User: The target is a cupin from Micrococcales.

Target sequence: MGATLPISETQIENGTFRVTRWELEPGDTIPAHVHEHEYVVVPLTEGTLWATATDGTETAVELSIGISYARPAGASRTVENRGTAWIMFVEIETLS

Starting minibinder sequence: NPRFAGFDHNDPLFQRLMGLLDRLVAQAAGGSVDEALANEIAEAFAEYAKKHKDAEKLYTALVRQMRDGMTKPQRQLIKEKMTEAVEAQ

Backbone model:
């Protein structure tokens, strides 16, 4: 037991973009899902996200406030906050 | 409560969830949270999630409300129960 769901807030959803704010307490895990399009991550906090691919491979992703990065479409993975502080970031996903 | 303004206040499941949330926050203010009540709100939320597409928005609103009225251990218990109930579907 122990995994809990993070909270999210869709800030924009129009015909072009979906912008979602994510807030992860320690122990929160975003369930595996597929992004159909490339998306941008904009960190709002420092922290380390742990991504686990379907084959079990784990990757540490270091977040730095305001240092944005892009991710490709397609990969299904869980994303977990294993630290002791809140992690917050925004995802900007294209819809076309 | 503006946190919940965007939901259908005539929906019986929503009304039940609001009543359970009020009871939960009141118990937390008294220093303890009954596991039976935690299970009730989790099961009601899971049922809501089956029938409504805005369940993610409601989860966020519920958790934010619990942050204002409960300690982290208290709301963590509720979040665990809610997660379990949704996954059991």
């Amino acid at each position: 037991m122990g995994a809990t769901l993070p909270i999210s807030e869709t800030q924009i959803e129009n015909g072009t973009f979906r912008v979602t704010r994510w807030e992860l307490e320690p122990g929160d895990t975003i369930p595996a899902h597929v992004h159909e399009h490339e998306y941008v991550v904009v960190p709002l906090t420092e922290g380390t996200l742990w991504a686990t691919a379907t084959d079990g491979t784990e990757t540490a992703v270091e977040l730095s406030i305001g240092i944005s990065y892009a991710r490709p479409a397609g990969a299904s993975r869980t994303v977990e906050n294993r630290g002791t502080a809140w992690i917050m970031f925004v995802e900007i996903e294209t819809l076309s | 409560n503006p946190r919940f303004a965007g939901f259908d206040h005539n929906d019986p499941l929503f009304q039940r969830l609001m009543g359970l949330l009020d009871r939960l926050v009141a118990q937390a203010a008294g220093g303890s949270v009954d596991e039976a009540l935690a299970n009730e709100i989790a099961e009601a939320f899971a049922e809501y999630a089956k029938k409504h597409k805005d369940a993610e928005k409601l989860y966020t609103a519920l958790v934010r409300q619990m942050r204002d009225g409960m300690t982290k251990p208290q709301r963590q218990l509720i979040k665990e129960k809610m997660t379990e109930a949704v996954e059991a579907q």

Model: Every structure and outcome discussed here is a computational prediction, not a measurement.

User: What happens with Tyr59Trp and Glu84Ile together in the binder?

Model: The design ranks about level with the starting sequence, which remains the baseline. On helix 3, Tyr59 lies against the target's Leu5 and Ile7 and hydrogen bonds to the Leu5 backbone. Tryptophan still rests on Leu5 and bonds to the backbone of target Pro6 instead, so one aromatic hydrogen bond donor seems able to replace another. Position 84, on helix 4, has no lasting target contact with either side chain.

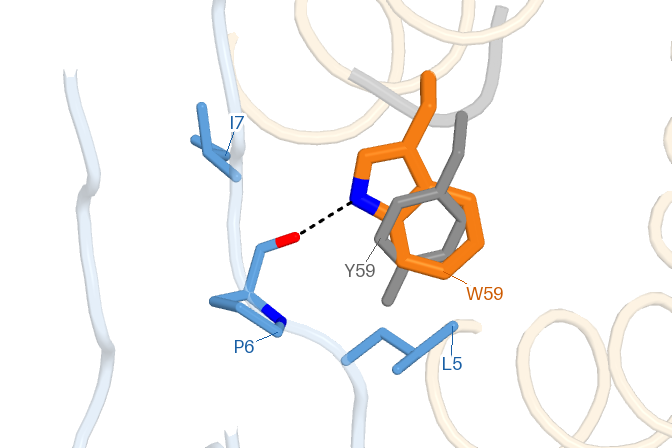
Tyr59Trp near target Leu5, Pro6 and Ile7, with the old side chain gray, the new one orange and target residues blue. These views use one predicted model apiece and draw its polar contacts as dashes; the text goes by what most predictions agree on, which may be fewer bonds.

User: What about Arg64Tyr?

Model: The ranking hardly moves, and the baseline stays. Arg64, on helix 3, touches target Ile7 and forms salt bridges with Glu9 and Glu23, but sits near the target's positively charged Arg21. Tyrosine lies against Ile7 and Glu9 and hydrogen bonds to Glu9 and Arg21, while binder Arg67 gains a salt bridge to target Glu25. These gains, with less charge repulsion, may offset the lost ion pairs.

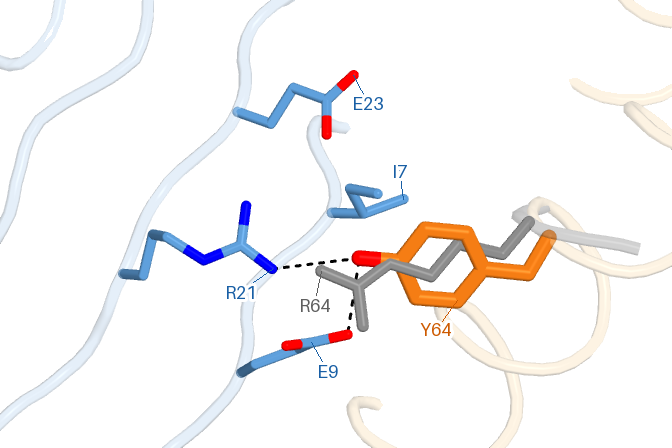
Arg64Tyr with target Ile7, Glu9, Arg21 and Glu23.

User: How does Lys72Gly fare?

Model: It ranks much the same and is not kept. Lys72, on helix 4, only grazes target Glu25 and Pro26, so probably little is lost when glycine gives up that contact. Elsewhere, binder Thr83 loses its contacts with target Thr4 and Leu5, while binder Lys79 picks up a hydrogen bond to the Leu5 backbone.

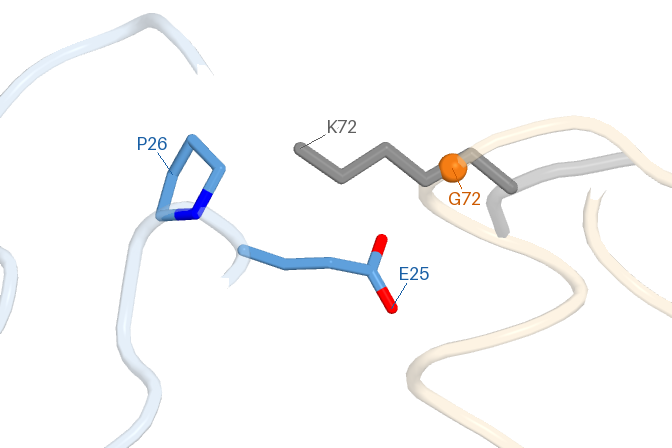
Lys72Gly beside target Glu25 and Pro26.

User: And Glu80Ser?

Model: There is no real change in rank, so Glu80 stays. This helix 4 glutamate rests against target Thr4, which the shorter serine scarcely reaches. Packing also lapses between binder Tyr59 and target Ile7, and between binder Thr83 and target Thr4. These contacts appear to matter little here.

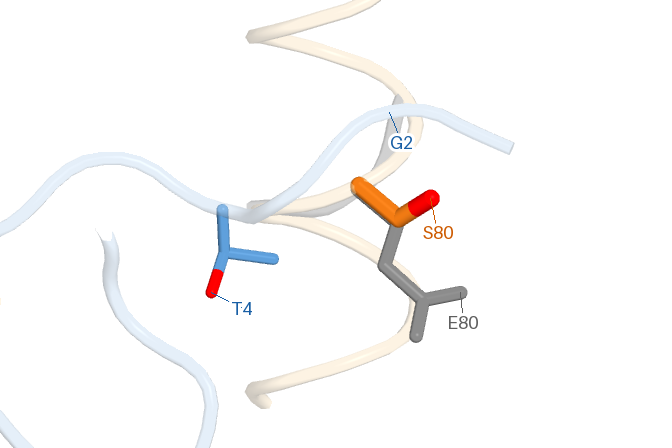
Glu80Ser with target Gly2 and Thr4.

User: What does Lys79Tyr do?

Model: This design ranks far lower and is dropped. From helix 4, Lys79 lies along target Thr4 and pairs with the acidic Glu25 and Asp28. With tyrosine, the binder cannot be placed reliably on the target, so its new contacts are unknown. A likely cause is the loss of positive charge beside those carboxylates, though the ring's bulk could also contribute.

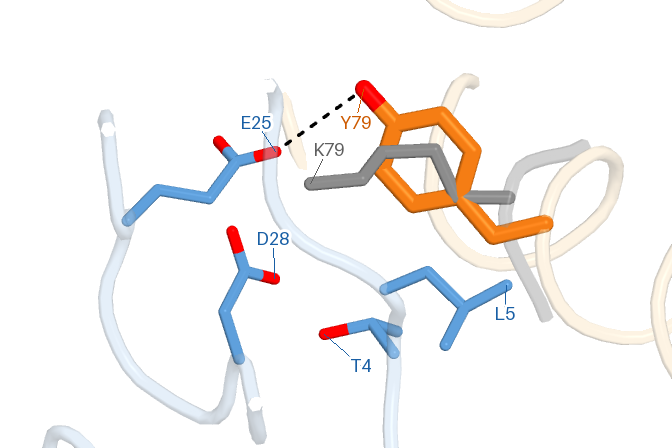
Lys79Tyr with target Thr4, Leu5, Glu25 and Asp28.

User: How about Glu56Gln?

Model: It ranks higher and becomes the baseline. Glu56, on helix 3, hydrogen bonds to Ser8 in a target strand. Glutamine keeps that bond and adds another to the backbone of target Pro6. Its amide can donate hydrogen bonds, which a charged carboxylate cannot, and the mutation also removes a negative charge facing a fairly acidic site. Either effect could explain the gain.

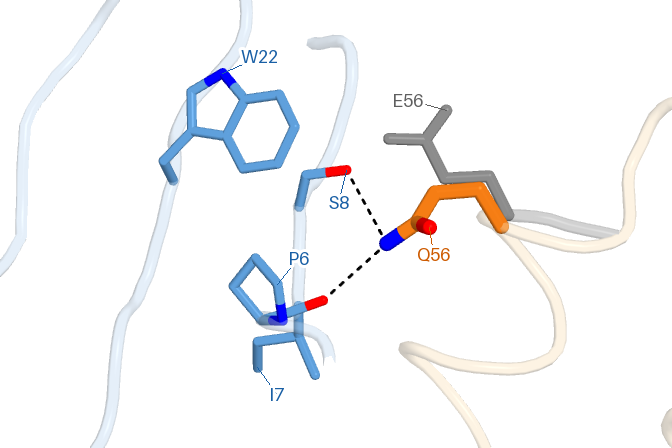
Glu56Gln with target Pro6, Ile7, Ser8 and Trp22.

User: With Gln56 in place, what does Thr60Val give?

Model: A much lower rank, so threonine stays. Thr60, on helix 3, sits against target Ile7 and hydrogen bonds to the backbone of Ser8. Valine has nearly the same shape but a methyl in place of the hydroxyl, and it yields no dependable model of the complex. That suggests the hydroxyl's bond to the target backbone is an important anchor.

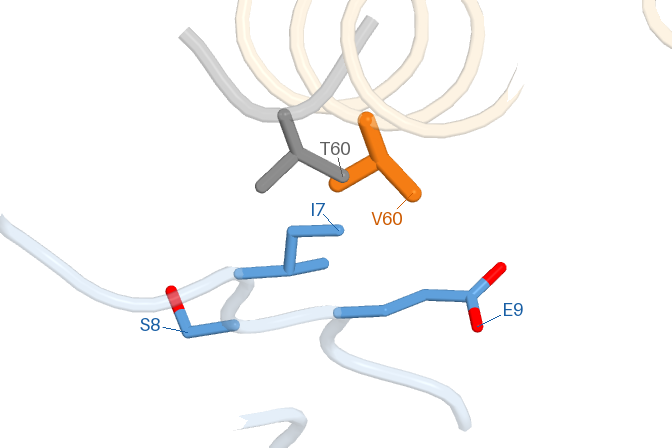
Thr60Val beside target Ile7, Ser8 and Glu9.

User: What happens with Lys72Tyr?

Model: The design ranks higher, and Tyr72 joins Gln56 in the baseline. Where lysine only brushes the target loop at Glu25 and Pro26, tyrosine lies against both and hydrogen bonds to the Pro26 backbone. A broad ring with a polar tip plausibly suits this loop better than a flexible chain. Binder Gln76 also gains hydrogen bonds to target Thr4 and Asp28, and binder Glu80 shifts from target Thr4 to Gly2. Meanwhile, the binder's Gln56 loses its bond to target Pro6, and its Thr83 leaves target Thr4.

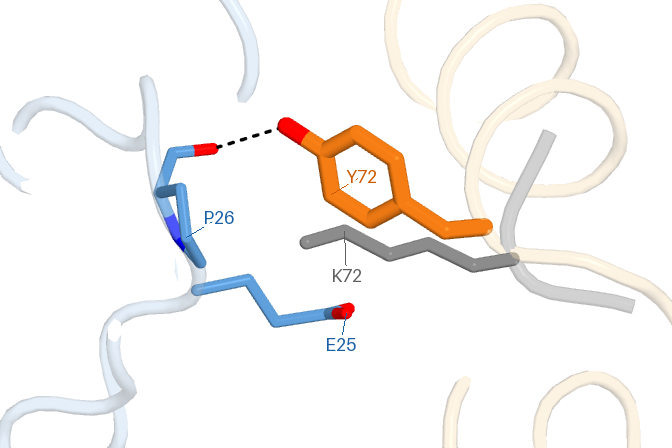
Lys72Tyr beside target Glu25 and Pro26.

User: What about Val25Leu with Ile41Met?

Model: Together they rank higher, and both mutations are carried forward. Binder positions 25 and 41, on helices 1 and 2, make no persistent contact with the target before or after, so the interface contacts do not explain the result. Packing within the binder may change, but neither mutation can be credited alone.

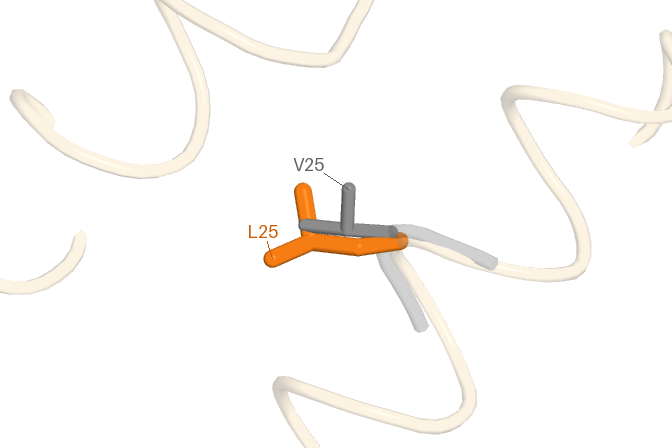
Val25Leu, with no target residue near enough to be drawn.

User: How do Arg75Tyr and Thr83Ile fare together?

Model: They rank far below the baseline, and neither is kept. Both sit on helix 4, where Arg75 forms a salt bridge with target Glu25, and Thr83 touches target Leu5 and hydrogen bonds to its backbone. The mutations remove a charge and threonine's hydroxyl, and the predicted placement becomes uncertain. Either or both could be responsible.

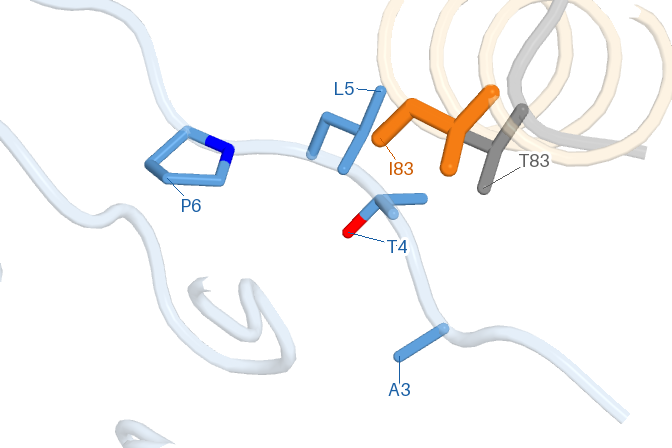
Thr83Ile, with the variant overlaid on the earlier design's pose, near target Ala3, Thr4, Leu5 and Pro6.

User: And Arg67Tyr?

Model: Its rank is essentially unchanged, leaving the baseline as it is. Arg67, on helix 3, contacts target Ile7 and Trp86 and pairs with Glu23. Tyrosine retains only the Trp86 contact. Binder Tyr72 also loses its packing against target Glu25, while binder Arg64 is no longer close to the like charge of target Arg21. The salt bridge from position 67 seems dispensable, perhaps because Arg64 also pairs with Glu23.

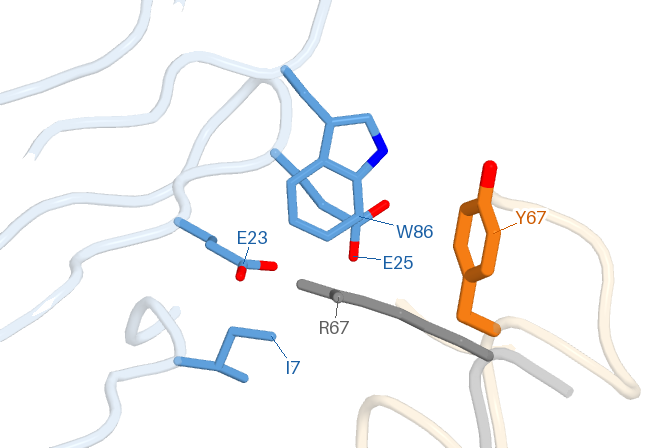
Arg67Tyr with target Ile7, Glu23, Glu25 and Trp86.

User: What comes of Tyr59Phe plus Arg64Leu?

Model: The pair ranks much lower and is set aside. Phe59 still lies against target Leu5 and Ile7, and Leu64 against Ile7, but the hydrogen bond to the Leu5 backbone and the salt bridges to target Glu9 and Glu23 are gone. Among other shifts, binder Gln56 trades its bond to target Ser8 for one to the Pro6 backbone. Nonpolar packing alone appears insufficient, although the cost cannot be divided between the mutations.

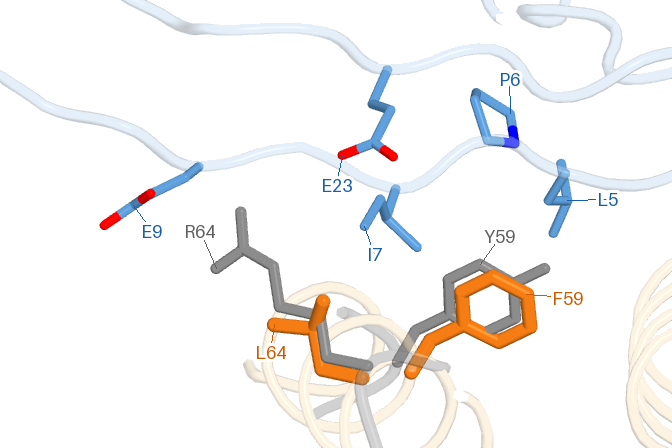
Tyr59Phe and Arg64Leu with target Leu5, Pro6, Ile7, Glu9 and Glu23.

User: What does Arg75Met do?

Model: It ranks far lower, so arginine stays. Methionine is long and flexible but uncharged, and only skims target Glu25 where arginine forms a salt bridge. Binder Tyr72 also loses its packing and hydrogen bond at target Pro26, and new contacts at target Thr4 and Pro6 evidently do not compensate. The charge at position 75 probably helps hold helix 4 against this loop, and its loss could also account for the result of Arg75Tyr with Thr83Ile.

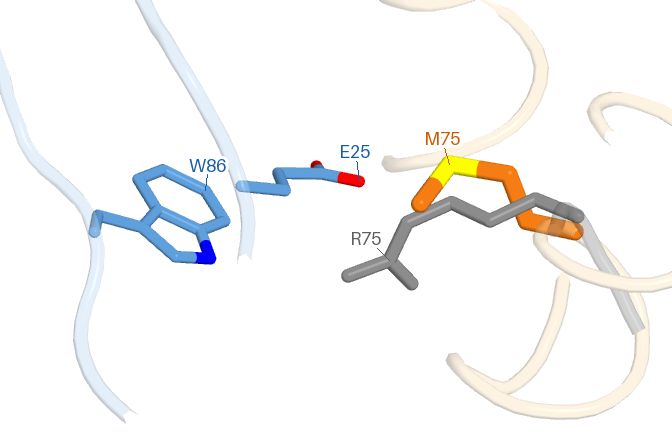
Arg75Met with target Glu25 and Trp86.

User: How about Thr60Tyr with Val63Gln?

Model: That design ranks far below the baseline and is not adopted. Thr60 and Val63 both meet target Ile7 from helix 3, with Thr60 also bonding to the target's Ser8 backbone. No trustworthy arrangement emerges for the variant. A large ring at 60 may crowd the strand, and a polar amide at 63 may suit Ile7 poorly, but these effects are not separated.

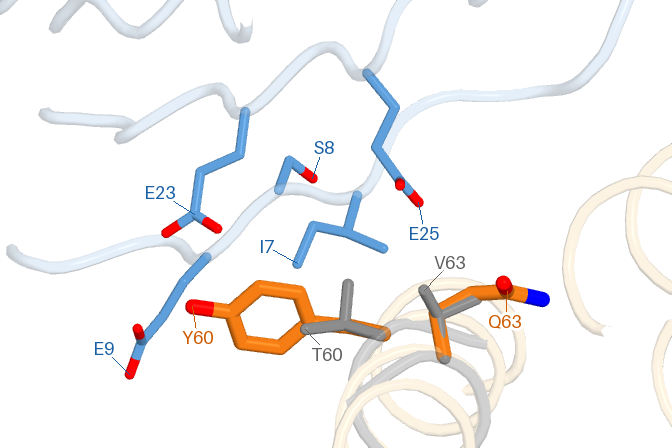
Thr60Tyr and Val63Gln, overlaid on the earlier design's pose, with target Ile7, Ser8, Glu9, Glu23 and Glu25.

User: What about Gln76Asn?

Model: The design ranks on a par with the baseline, which keeps Gln76. That helix 4 glutamine hydrogen bonds to target Thr4, whereas the shorter asparagine hardly reaches it. Binder Glu80 regains contact with Thr4, so the bond is probably either minor or compensated.

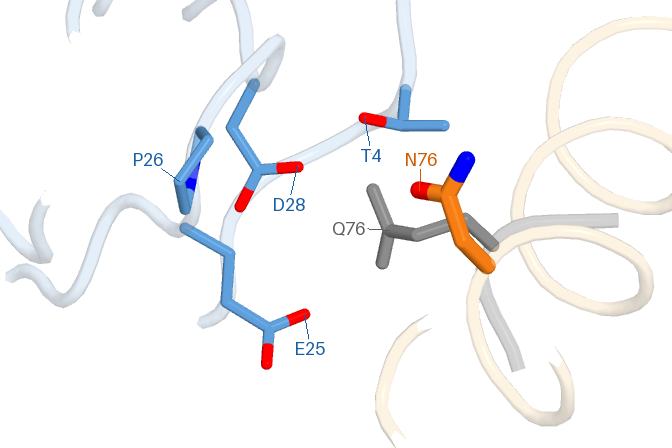
Gln76Asn with target Thr4, Glu25, Pro26 and Asp28.

User: How does Tyr59Ile fare?

Model: It ranks much lower and is discarded. Isoleucine is hydrophobic, but has neither the ring that tyrosine lays against target Leu5 and Ile7 nor the hydroxyl that bonds to the Leu5 backbone. The binder's position on the target becomes uncertain, which suggests that hydrophobicity alone is not enough here.

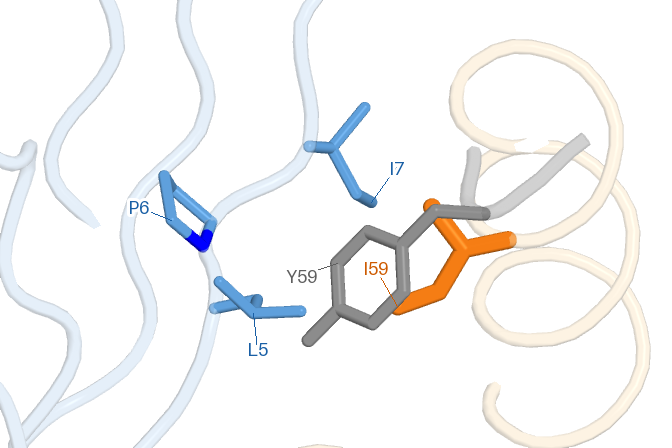
Tyr59Ile beside target Leu5, Pro6 and Ile7.

User: And Thr60Tyr combined with Tyr72Pro?

Model: The combination ranks far lower, and the baseline stands. It replaces the threonine that bonds to the backbone of target Ser8 and the ring that covers target Glu25 and Pro26. Proline might also disturb helix 4. There is no reliable complex to inspect, and neither mutation is isolated, though every design that replaces Thr60 has dropped sharply.

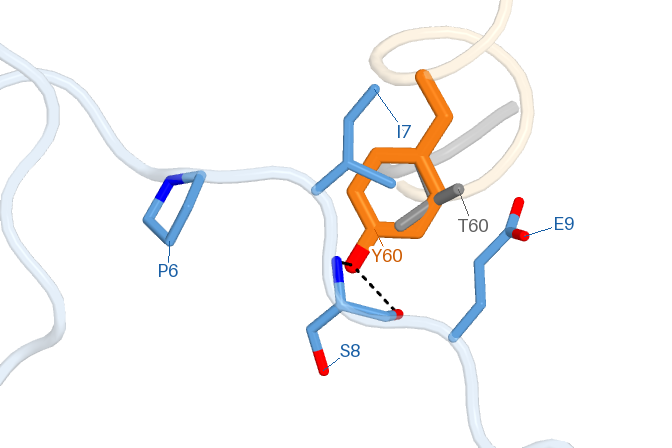
Thr60Tyr with target Pro6, Ile7, Ser8 and Glu9.

User: What happens with Tyr59Val?

Model: The rank is much lower, so Tyr59 is retained. Valine still touches target Leu5 but loses Ile7 and the hydrogen bond to the Leu5 backbone. Other contacts rearrange: binder Lys79 bonds to that backbone in place of Thr83, binder Gln56 moves its hydrogen bond from target Ser8 to Pro6, and binder Arg67 leaves target Ile7. Like the other substitutions at 59, this points to a need for an aromatic side chain that can donate a hydrogen bond.

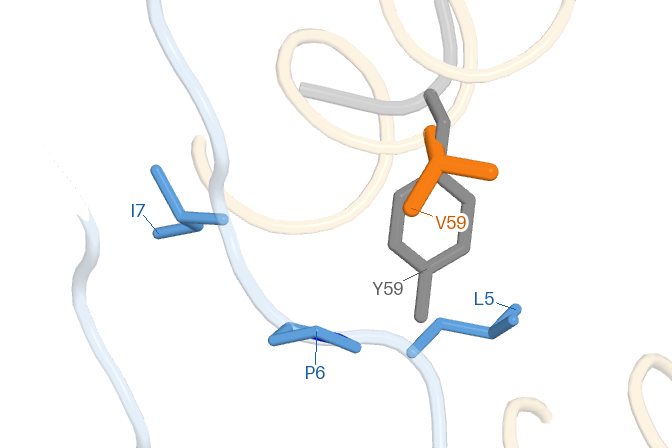
Tyr59Val beside target Leu5, Pro6 and Ile7.

User: Which design is best overall?

Model: The one carrying Val25Leu, Ile41Met, Glu56Gln and Lys72Tyr. It ranks far higher than the starting design, and its interface is predicted with confidence.

Final sequence: NPRFAGFDHNDPLFQRLMGLLDRLLAQAAGGSVDEALANEMAEAFAEYAKKHKDAQKLYTALVRQMRDGMTYPQRQLIKEKMTEAVEAQ

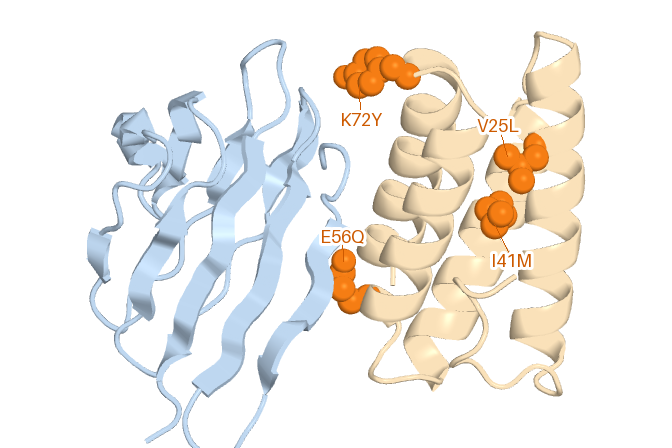
The whole final complex, with the target pale blue, the binder pale orange and side chains that differ from the start as orange spheres.

User: What does this target want from a binder?

Model: The predictions favor a binder that combines packing with backbone hydrogen bonds along the target's Leu5 to Ser8 stretch, and brings positive charge to the acidic residues nearby.

On binder helix 3, they favor an aromatic hydrogen bond donor at 59, either tyrosine or apparently tryptophan, along with threonine at 60 and glutamine over glutamate at 56. Val63 adds nonpolar contact with target Ile7, though it is never changed alone. Positions 64 and 67 each accept arginine or tyrosine, and at 64 both make polar contact with target Glu9.

On helix 4, they favor Arg75 facing target Glu25, Lys79 facing target Glu25 and Asp28, and tyrosine at 72 against target Pro26. Binder positions 76 and 80 tolerate shorter polar side chains. Thr83 bonds to the target's Leu5 backbone, but its own importance is unresolved. Away from the interface, the binder's Leu25 and Met41 are favored as a pair.

The predictions argue against aliphatic side chains at 59, replacing Thr60 even with the similarly shaped valine, stripping the polar groups from 59 and 64 together, and giving up the positive charge at 75 or 79.